# Side-chain swaps in a nanobody against a DUF3237 family protein

The binder covered a largely hydrophobic patch of strands, its polar rim and a neighboring helix on a DUF3237 family protein from Betaproteobacteria. All structures were predicted, and every binding outcome was computed from them rather than measured.

Target sequence: MPILGGEVHGNDWTARVLRGGADFQMIVNQSLAELDARYVLETDAGDMIFVQNRAVRTAPPEVMARLIRGEKVDPQLVYFRCTPQFETASKTLSWISEKLFIGTGARHPDKVVMRFFEVM

Starting nanobody: EVQLVESGGGLVQPGGSLRLSCAASGRGFSTYYMGWFRQAPGQEREFVALISPSGGSTDYSDSAKGRFTISRDNAKNTVYLQMNSLKPEDTGVYFCAAISLGMFIQFYWGQGTQVTVSS

A model of the two together, with the target as the first chain:
Amino acid sequence: MPILGGEVHGNDWTARVLRGGADFQMIVNQSLAELDARYVLETDAGDMIFVQNRAVRTAPPEVMARLIRGEKVDPQLVYFRCTPQFETASKTLSWISEKLFIGTGARHPDKVVMRFFEVM
Amino acid sequence: EVQLVESGGGLVQPGGSLRLSCAASGRGFSTYYMGWFRQAPGQEREFVALISPSGGSTDYSDSAKGRFTISRDNAKNTVYLQMNSLKPEDTGVYFCAAISLGMFIQFYWGQGTQVTVSS
Repeated sequence: MPILGGEVHGNDWTARVLRGGADFQMIVNQSLAELDARYVLETDAGDMIFVQNRAVRTAPPEVMARLIRGEKVDPQLVYFRCTPQFETASKTLSWISEKLFIGTGARHPDKVVMRFFEVM
Repeated sequence: EVQLVESGGGLVQPGGSLRLSCAASGRGFSTYYMGWFRQAPGQEREFVALISPSGGSTDYSDSAKGRFTISRDNAKNTVYLQMNSLKPEDTGVYFCAAISLGMFIQFYWGQGTQVTVSS
């Protein structure tokens, strides 16, 4: 599934998700999906970051139905956690490939916004 | 990339019927939820009908229940909306949507087809 875009926020940096990546879903049951996506970020400074991101999404089936209908859903009703891995030729951001990260995300009407947090 | 082209809209009298079609190009049609949405001038786009990838499950807005039927033909990469007992409030631009449930839950939209219900 091609990725159309999105936003990513780290502690001291922001990036946009470039169009084109790949987004895979393995359905485990009606409430649980295992997700795997590969995409590229571009930071405000123009640095490119390759991301391999794996995630778990858990929500009651009725909440998933609301999302599929295009309804706005309270983000607290959806459990979404991911573990991104990064590659970059950026010298100022080379440190992100040396750390472990946990991420969260929320769907907005016109975009997906993800936040990545370093595991200390 | 998925591209969607709607057809079948037009002018119809109240009580009449129309059948909308949405032709999909690109790979993976049978893996998407497919839906119909509509938008009247000055209004937000609203949900009308939804069908699961296999066609085994459907969902309808309250205004569409009992009058509209969504169906799909995965061999022809096409989704349909049969609209019966049309009312003036059904007037609007009808959009086909393909919905991906990956990490980036995404809606792919067609360009829309106009439906006008008036005497």

Numbering is sequential along each chain and follows no antibody scheme. In the starting design, which was the first running best, CDR3 laid M103 and F104 against the target's strands. Binder Y33, L50, L101 and F107 surrounded target I68 on the helix, while framework residues met target R69.

## The strand patch and its surroundings

With D59E and F104D, the binder was predicted to underperform the running best by a wide margin. Framework D59 had formed a salt bridge with target R69. F104 had packed against target I3, V17, Y39, V112 and M114, with a backbone hydrogen bond to D23. The variant could not be placed reliably. Burying a carboxylate among nonpolar side chains was probably costly, although the two swaps were not separated.

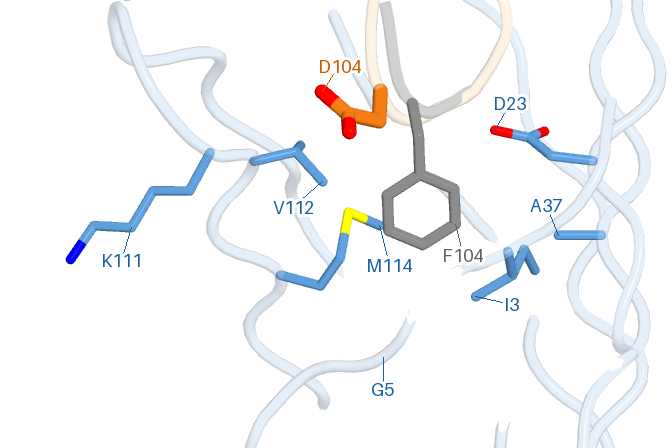
F104D near target I3, D23, V112 and M114, with the old side chain gray, the new one orange and target residues blue. Each close-up shows one of several predicted models, with close polar atoms joined by dashes; the text counts only contacts that most of the models share.

Against the target, the variant with T31I and S100I was modelled to perform worse than the running best. T31 in CDR1 and S100 in CDR3 had only grazed target M1. No dependable pose emerged, and those marginal contacts did not explain the loss.

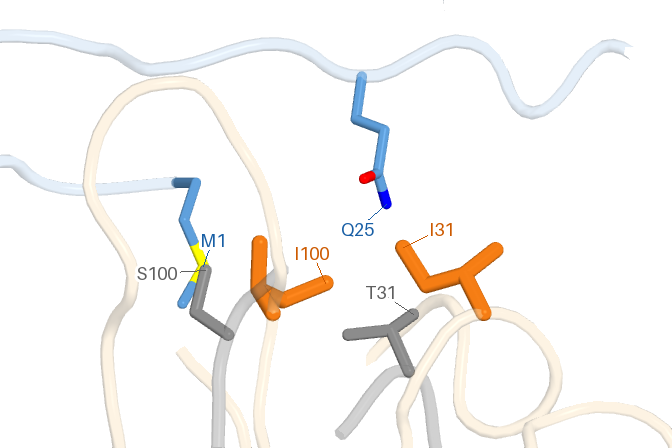
S100I and T31I beside target M1 and Q25.

Given D59V, the model expected greatly diminished binding. Valine could not reproduce the salt bridge to target R69, and the binder's placement became uncertain. This single swap suggested that the framework charge pair mattered to the interface.

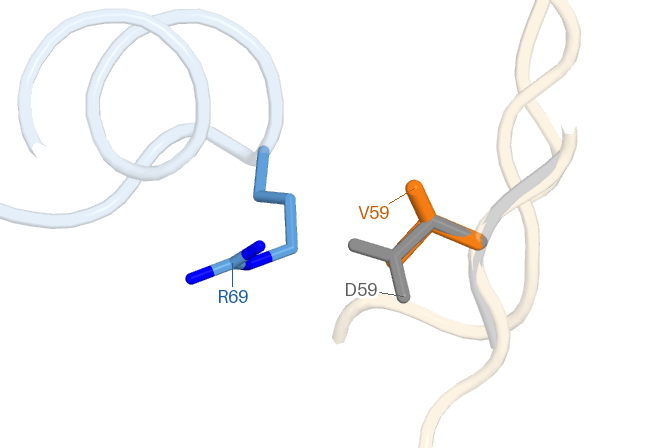
D59V beside target R69, with the variant laid onto the earlier pose.

Taken on its own, F104N appeared to disfavor predicted binding strongly, and it left no trustworthy pose. Asparagine is neutral, so a loss at this position did not require a charge. Removing the large nonpolar ring from target I3, V17 and Y39 was the likelier cause.

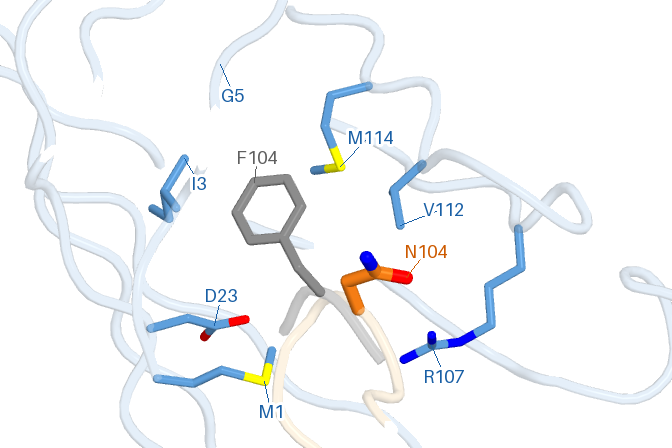
F104N among target I3, D23, V112 and M114.

The computation for I99F with F104H gave much weaker binding. I99 in CDR3 had only brushed target I68, and neither new side chain could be located with confidence. Histidine's smaller, more polar ring may have suited the strand patch poorly, but added bulk at position 99 could also have contributed.

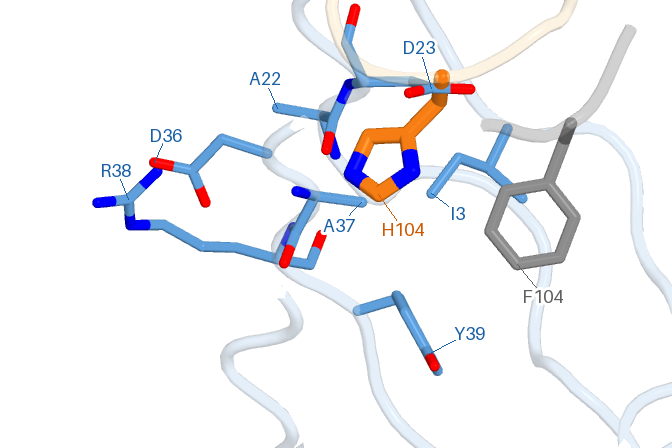
F104H overlaid on the earlier pose, near target I3, D23, A37 and Y39.

## The N-terminal strand and the helix face

The binder bearing Y32N and F107M was predicted to stick less well than the running best. Y32 in CDR1 had rested on target M1, and F107 in CDR3 on target I68 and G70. Losing either aromatic surface could have reduced packing, but no reliable complex was available to tell them apart.

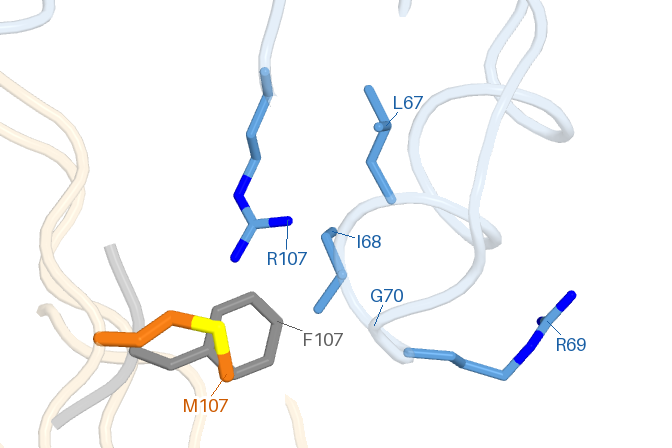
F107M overlaid on the earlier pose, beside target L67, I68, R69 and G70.

When Q106G was assessed, the modelled binder underperformed the running best. Q106 in CDR3 had hydrogen-bonded to the backbone of target P2 and L4 and packed against I3 and L4. Glycine removed that side chain and probably loosened the loop, and the pose was left unresolved.

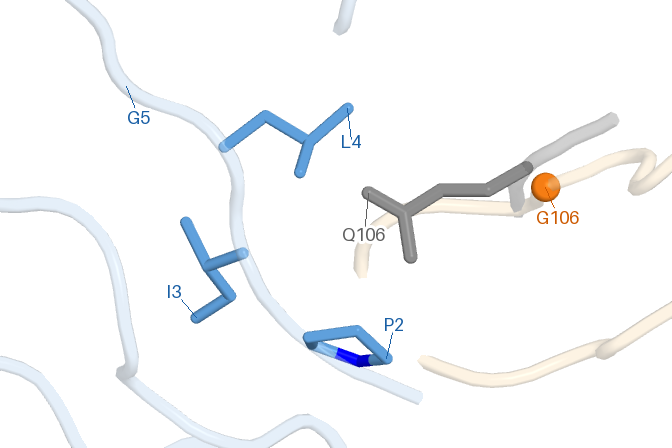
Q106G alongside target P2, I3, L4 and G5.

Against the target, the variant with Y32M and F104V performed worse than the running best in the prediction. It lost the rings that had met target M1 and the strand patch, and it had no convincing pose. Valine is hydrophobic but may have been too short to replace F104, although Y32M could have shared responsibility.

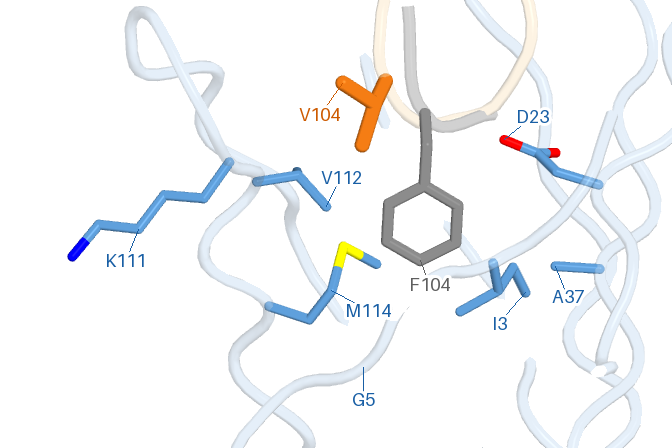
F104V near target I3, A37, V112 and M114.

Given L101R and G102Y, binding was expected to be sharply diminished. Both CDR3 positions had made backbone hydrogen bonds to target R57, and L101 had packed against target I68. The new arrangement was uncertain. Arginine may have been repelled by R57, while tyrosine may have crowded a bend that accommodated glycine.

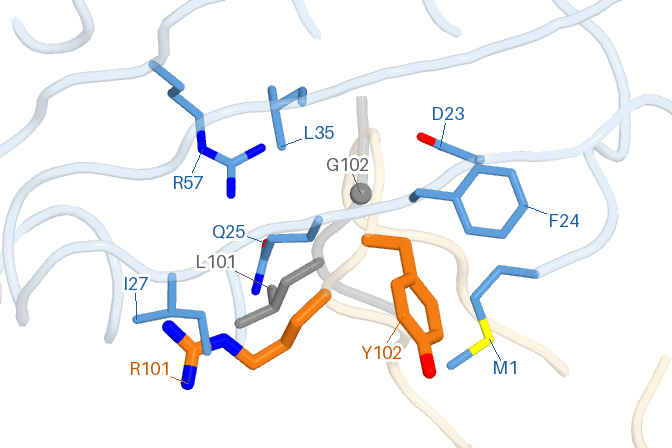
L101R and G102Y overlaid on the earlier pose, near target D23, Q25, L35 and R57.

Taken alone, Q106W appeared to disfavor binding in the model. Tryptophan offered more surface but lacked the amide suited to the backbone of target P2 and L4. The variant settled into no clear pose.

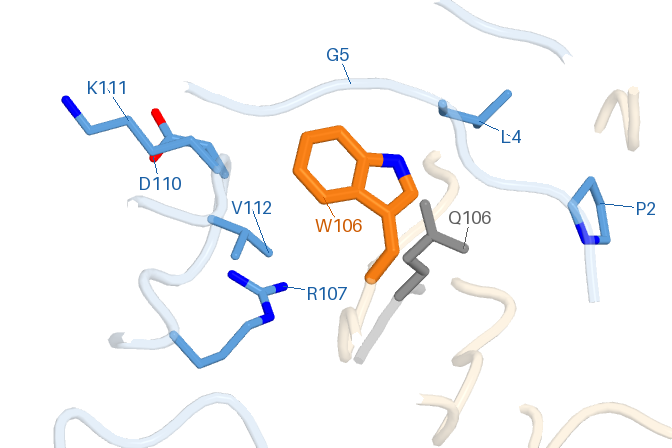
Q106W near target P2, L4, D110 and K111.

Computed binding for L101Y was much weaker, with no credible placement. Backbone bonding to target R57 does not in itself require leucine, so the rigid, larger ring probably fitted poorly beside target I68 and may have displaced the loop.

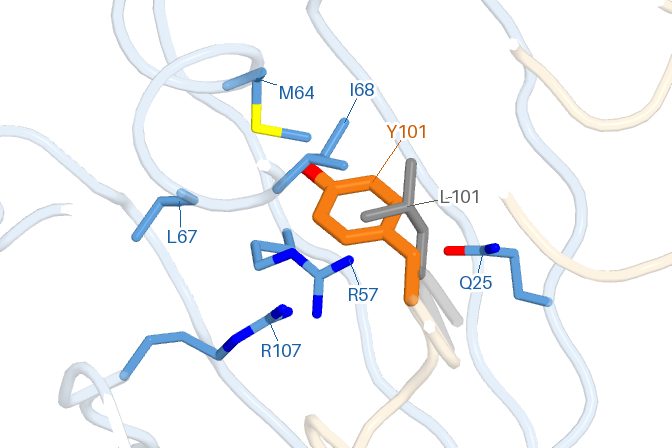
L101Y overlaid on the earlier pose, among target R57, M64, L67 and I68.

The binder bearing Q106F was expected to stick worse than the running best, and its pose was again doubtful. Glycine, tryptophan and phenylalanine had now each lost ground here. This suggested that glutamine's hydrogen bonding to the target backbone mattered more than size alone.

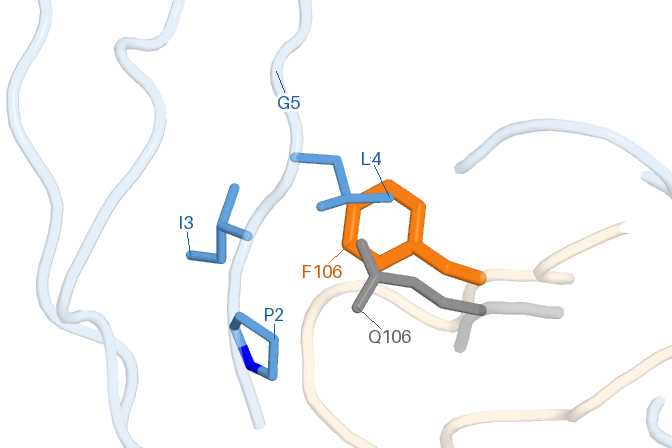
Q106F alongside target P2, I3, L4 and G5.

## The helix end and the polar rim

With Y33F and F107R, the binder was predicted to outperform the running best by a wide margin, and both swaps were carried forward. In CDR1, F33 kept the packing against target I68. Binder R107 exchanged phenylalanine's packing on target I68 and G70 for hydrogen bonds to the backbone of target L67, I68 and P109. Arginine suits the exposed carbonyls at a helix end, which made it a plausible source of the gain, but neither swap was tested alone.

Elsewhere, binder I99 and L101 gained packing against target I68 and L67, respectively, and S100 gained a hydrogen bond to target Q25. Backbone bonds from G102 to target R57 and from I105 to target R107 were lost, as was Q106 packing against target L4.

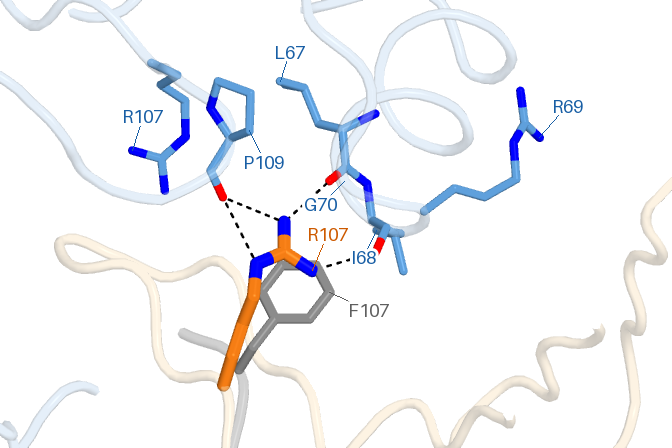
F107R near target L67, I68, G70 and P109.

Against the target, the variant with S100F and R107M was computed to perform far worse than the new running best. F100 lay against target M1, D23, F24 and Q25 but lacked serine's hydrogen bond to Q25. M107 found no lasting contact, and F104 lost its packing against target M114. Added packing, including that of binder F33 and P53 against target I27, apparently did not make up for the missing hydrogen bonds.

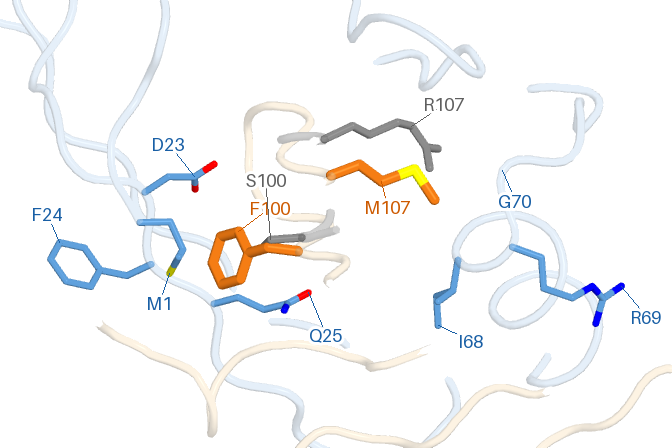
S100F and R107M with target M1, F24, Q25 and I68.

Given S100D and R107H, the model expected greatly diminished binding. D100 still touched target M1, but it lost the bond to Q25 and placed a negative charge near target D23. The shorter H107 bonded only to the backbone of target I68. Contacts also shifted along CDR3, where G102 bonded to target R57 instead of target R107. Repulsion and reduced reach were both plausible causes.

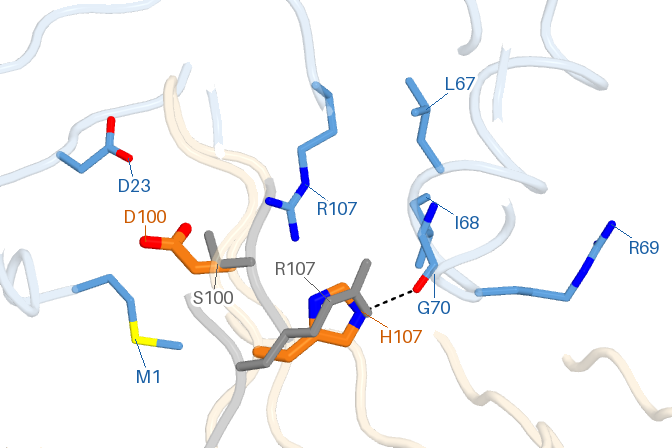
R107H and S100D with target M1, D23, L67 and I68.

Taken on its own, I105T appeared to favor predicted binding, and this variant became the running best. In CDR3, I105 had packed against target D110, K111 and V112. Threonine kept the D110 contact and added a hydrogen bond to target R107, against which binder L101 now also packed. A small polar side chain seemed to suit this charged rim, even though M103 and F104 lost their packing against target M114.

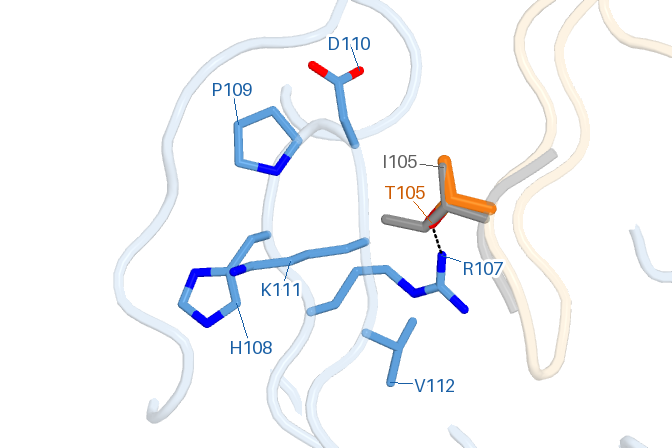
I105T beside target R107, D110, K111 and V112.

The computation for S100G with F104V gave much weaker binding than the running best, and no secure pose. Glycine removed the hydroxyl that had bonded to target Q25, and valine replaced the ring lying against target I3, V17 and Y39. The result agreed with the earlier losses involving F104, although it did not isolate that swap.

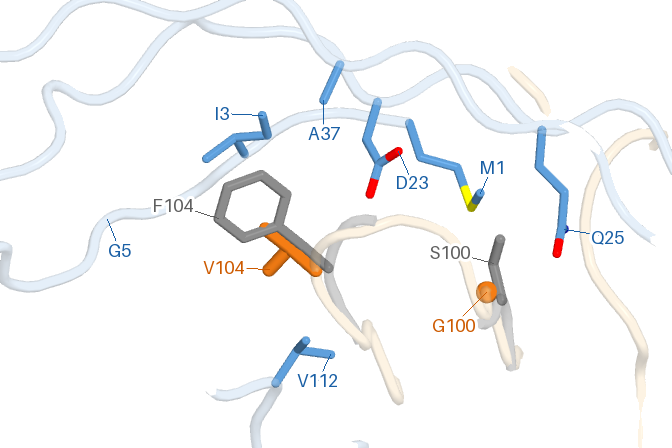
F104V and S100G with target I3, D23, Q25 and V112.

## The whole interface

The best design carried Y33F, I105T and F107R. It was predicted to bind far better than the start, although its modelled interface was only moderately confident.

Final nanobody: EVQLVESGGGLVQPGGSLRLSCAASGRGFSTYFMGWFRQAPGQEREFVALISPSGGSTDYSDSAKGRFTISRDNAKNTVYLQMNSLKPEDTGVYFCAAISLGMFTQRYWGQGTQVTVSS

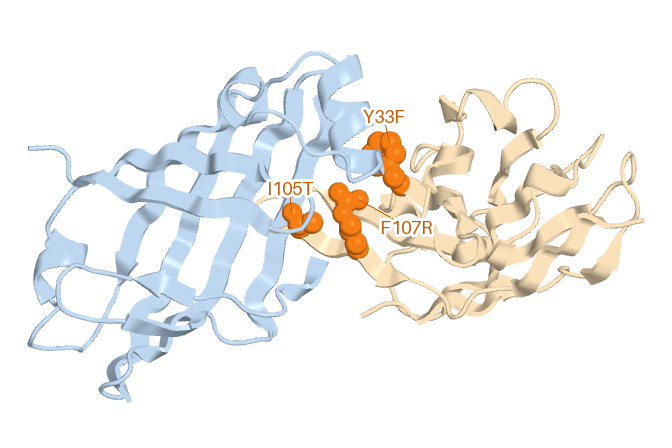
The final complex, with the target pale blue, the binder pale orange and side chains that differ from the start as orange spheres.

The predictions favored a hydrophobic CDR3 center, with phenylalanine at 104 on the strands and leucine at 101 against target L67 and I68. Binder M103 also packed extensively but was never varied. Around this center, they favored polar side chains with specific partners: aspartate at 59 for target R69, threonine at 105 for target R107, and glutamine at 106 for the target's N-terminal backbone.

Paired swaps further supported serine at 100 for target Q25 and arginine at 107, which reached the helix-end backbone and, in the final model, formed a salt bridge with target D110. Either tyrosine or phenylalanine at 33 covered target I68. The predictions argued against smaller or polar residues at 104, bulkier ones at 101, negative charge near target D23, and trading the rim's hydrogen bonds or the R69 salt bridge for nonpolar surface.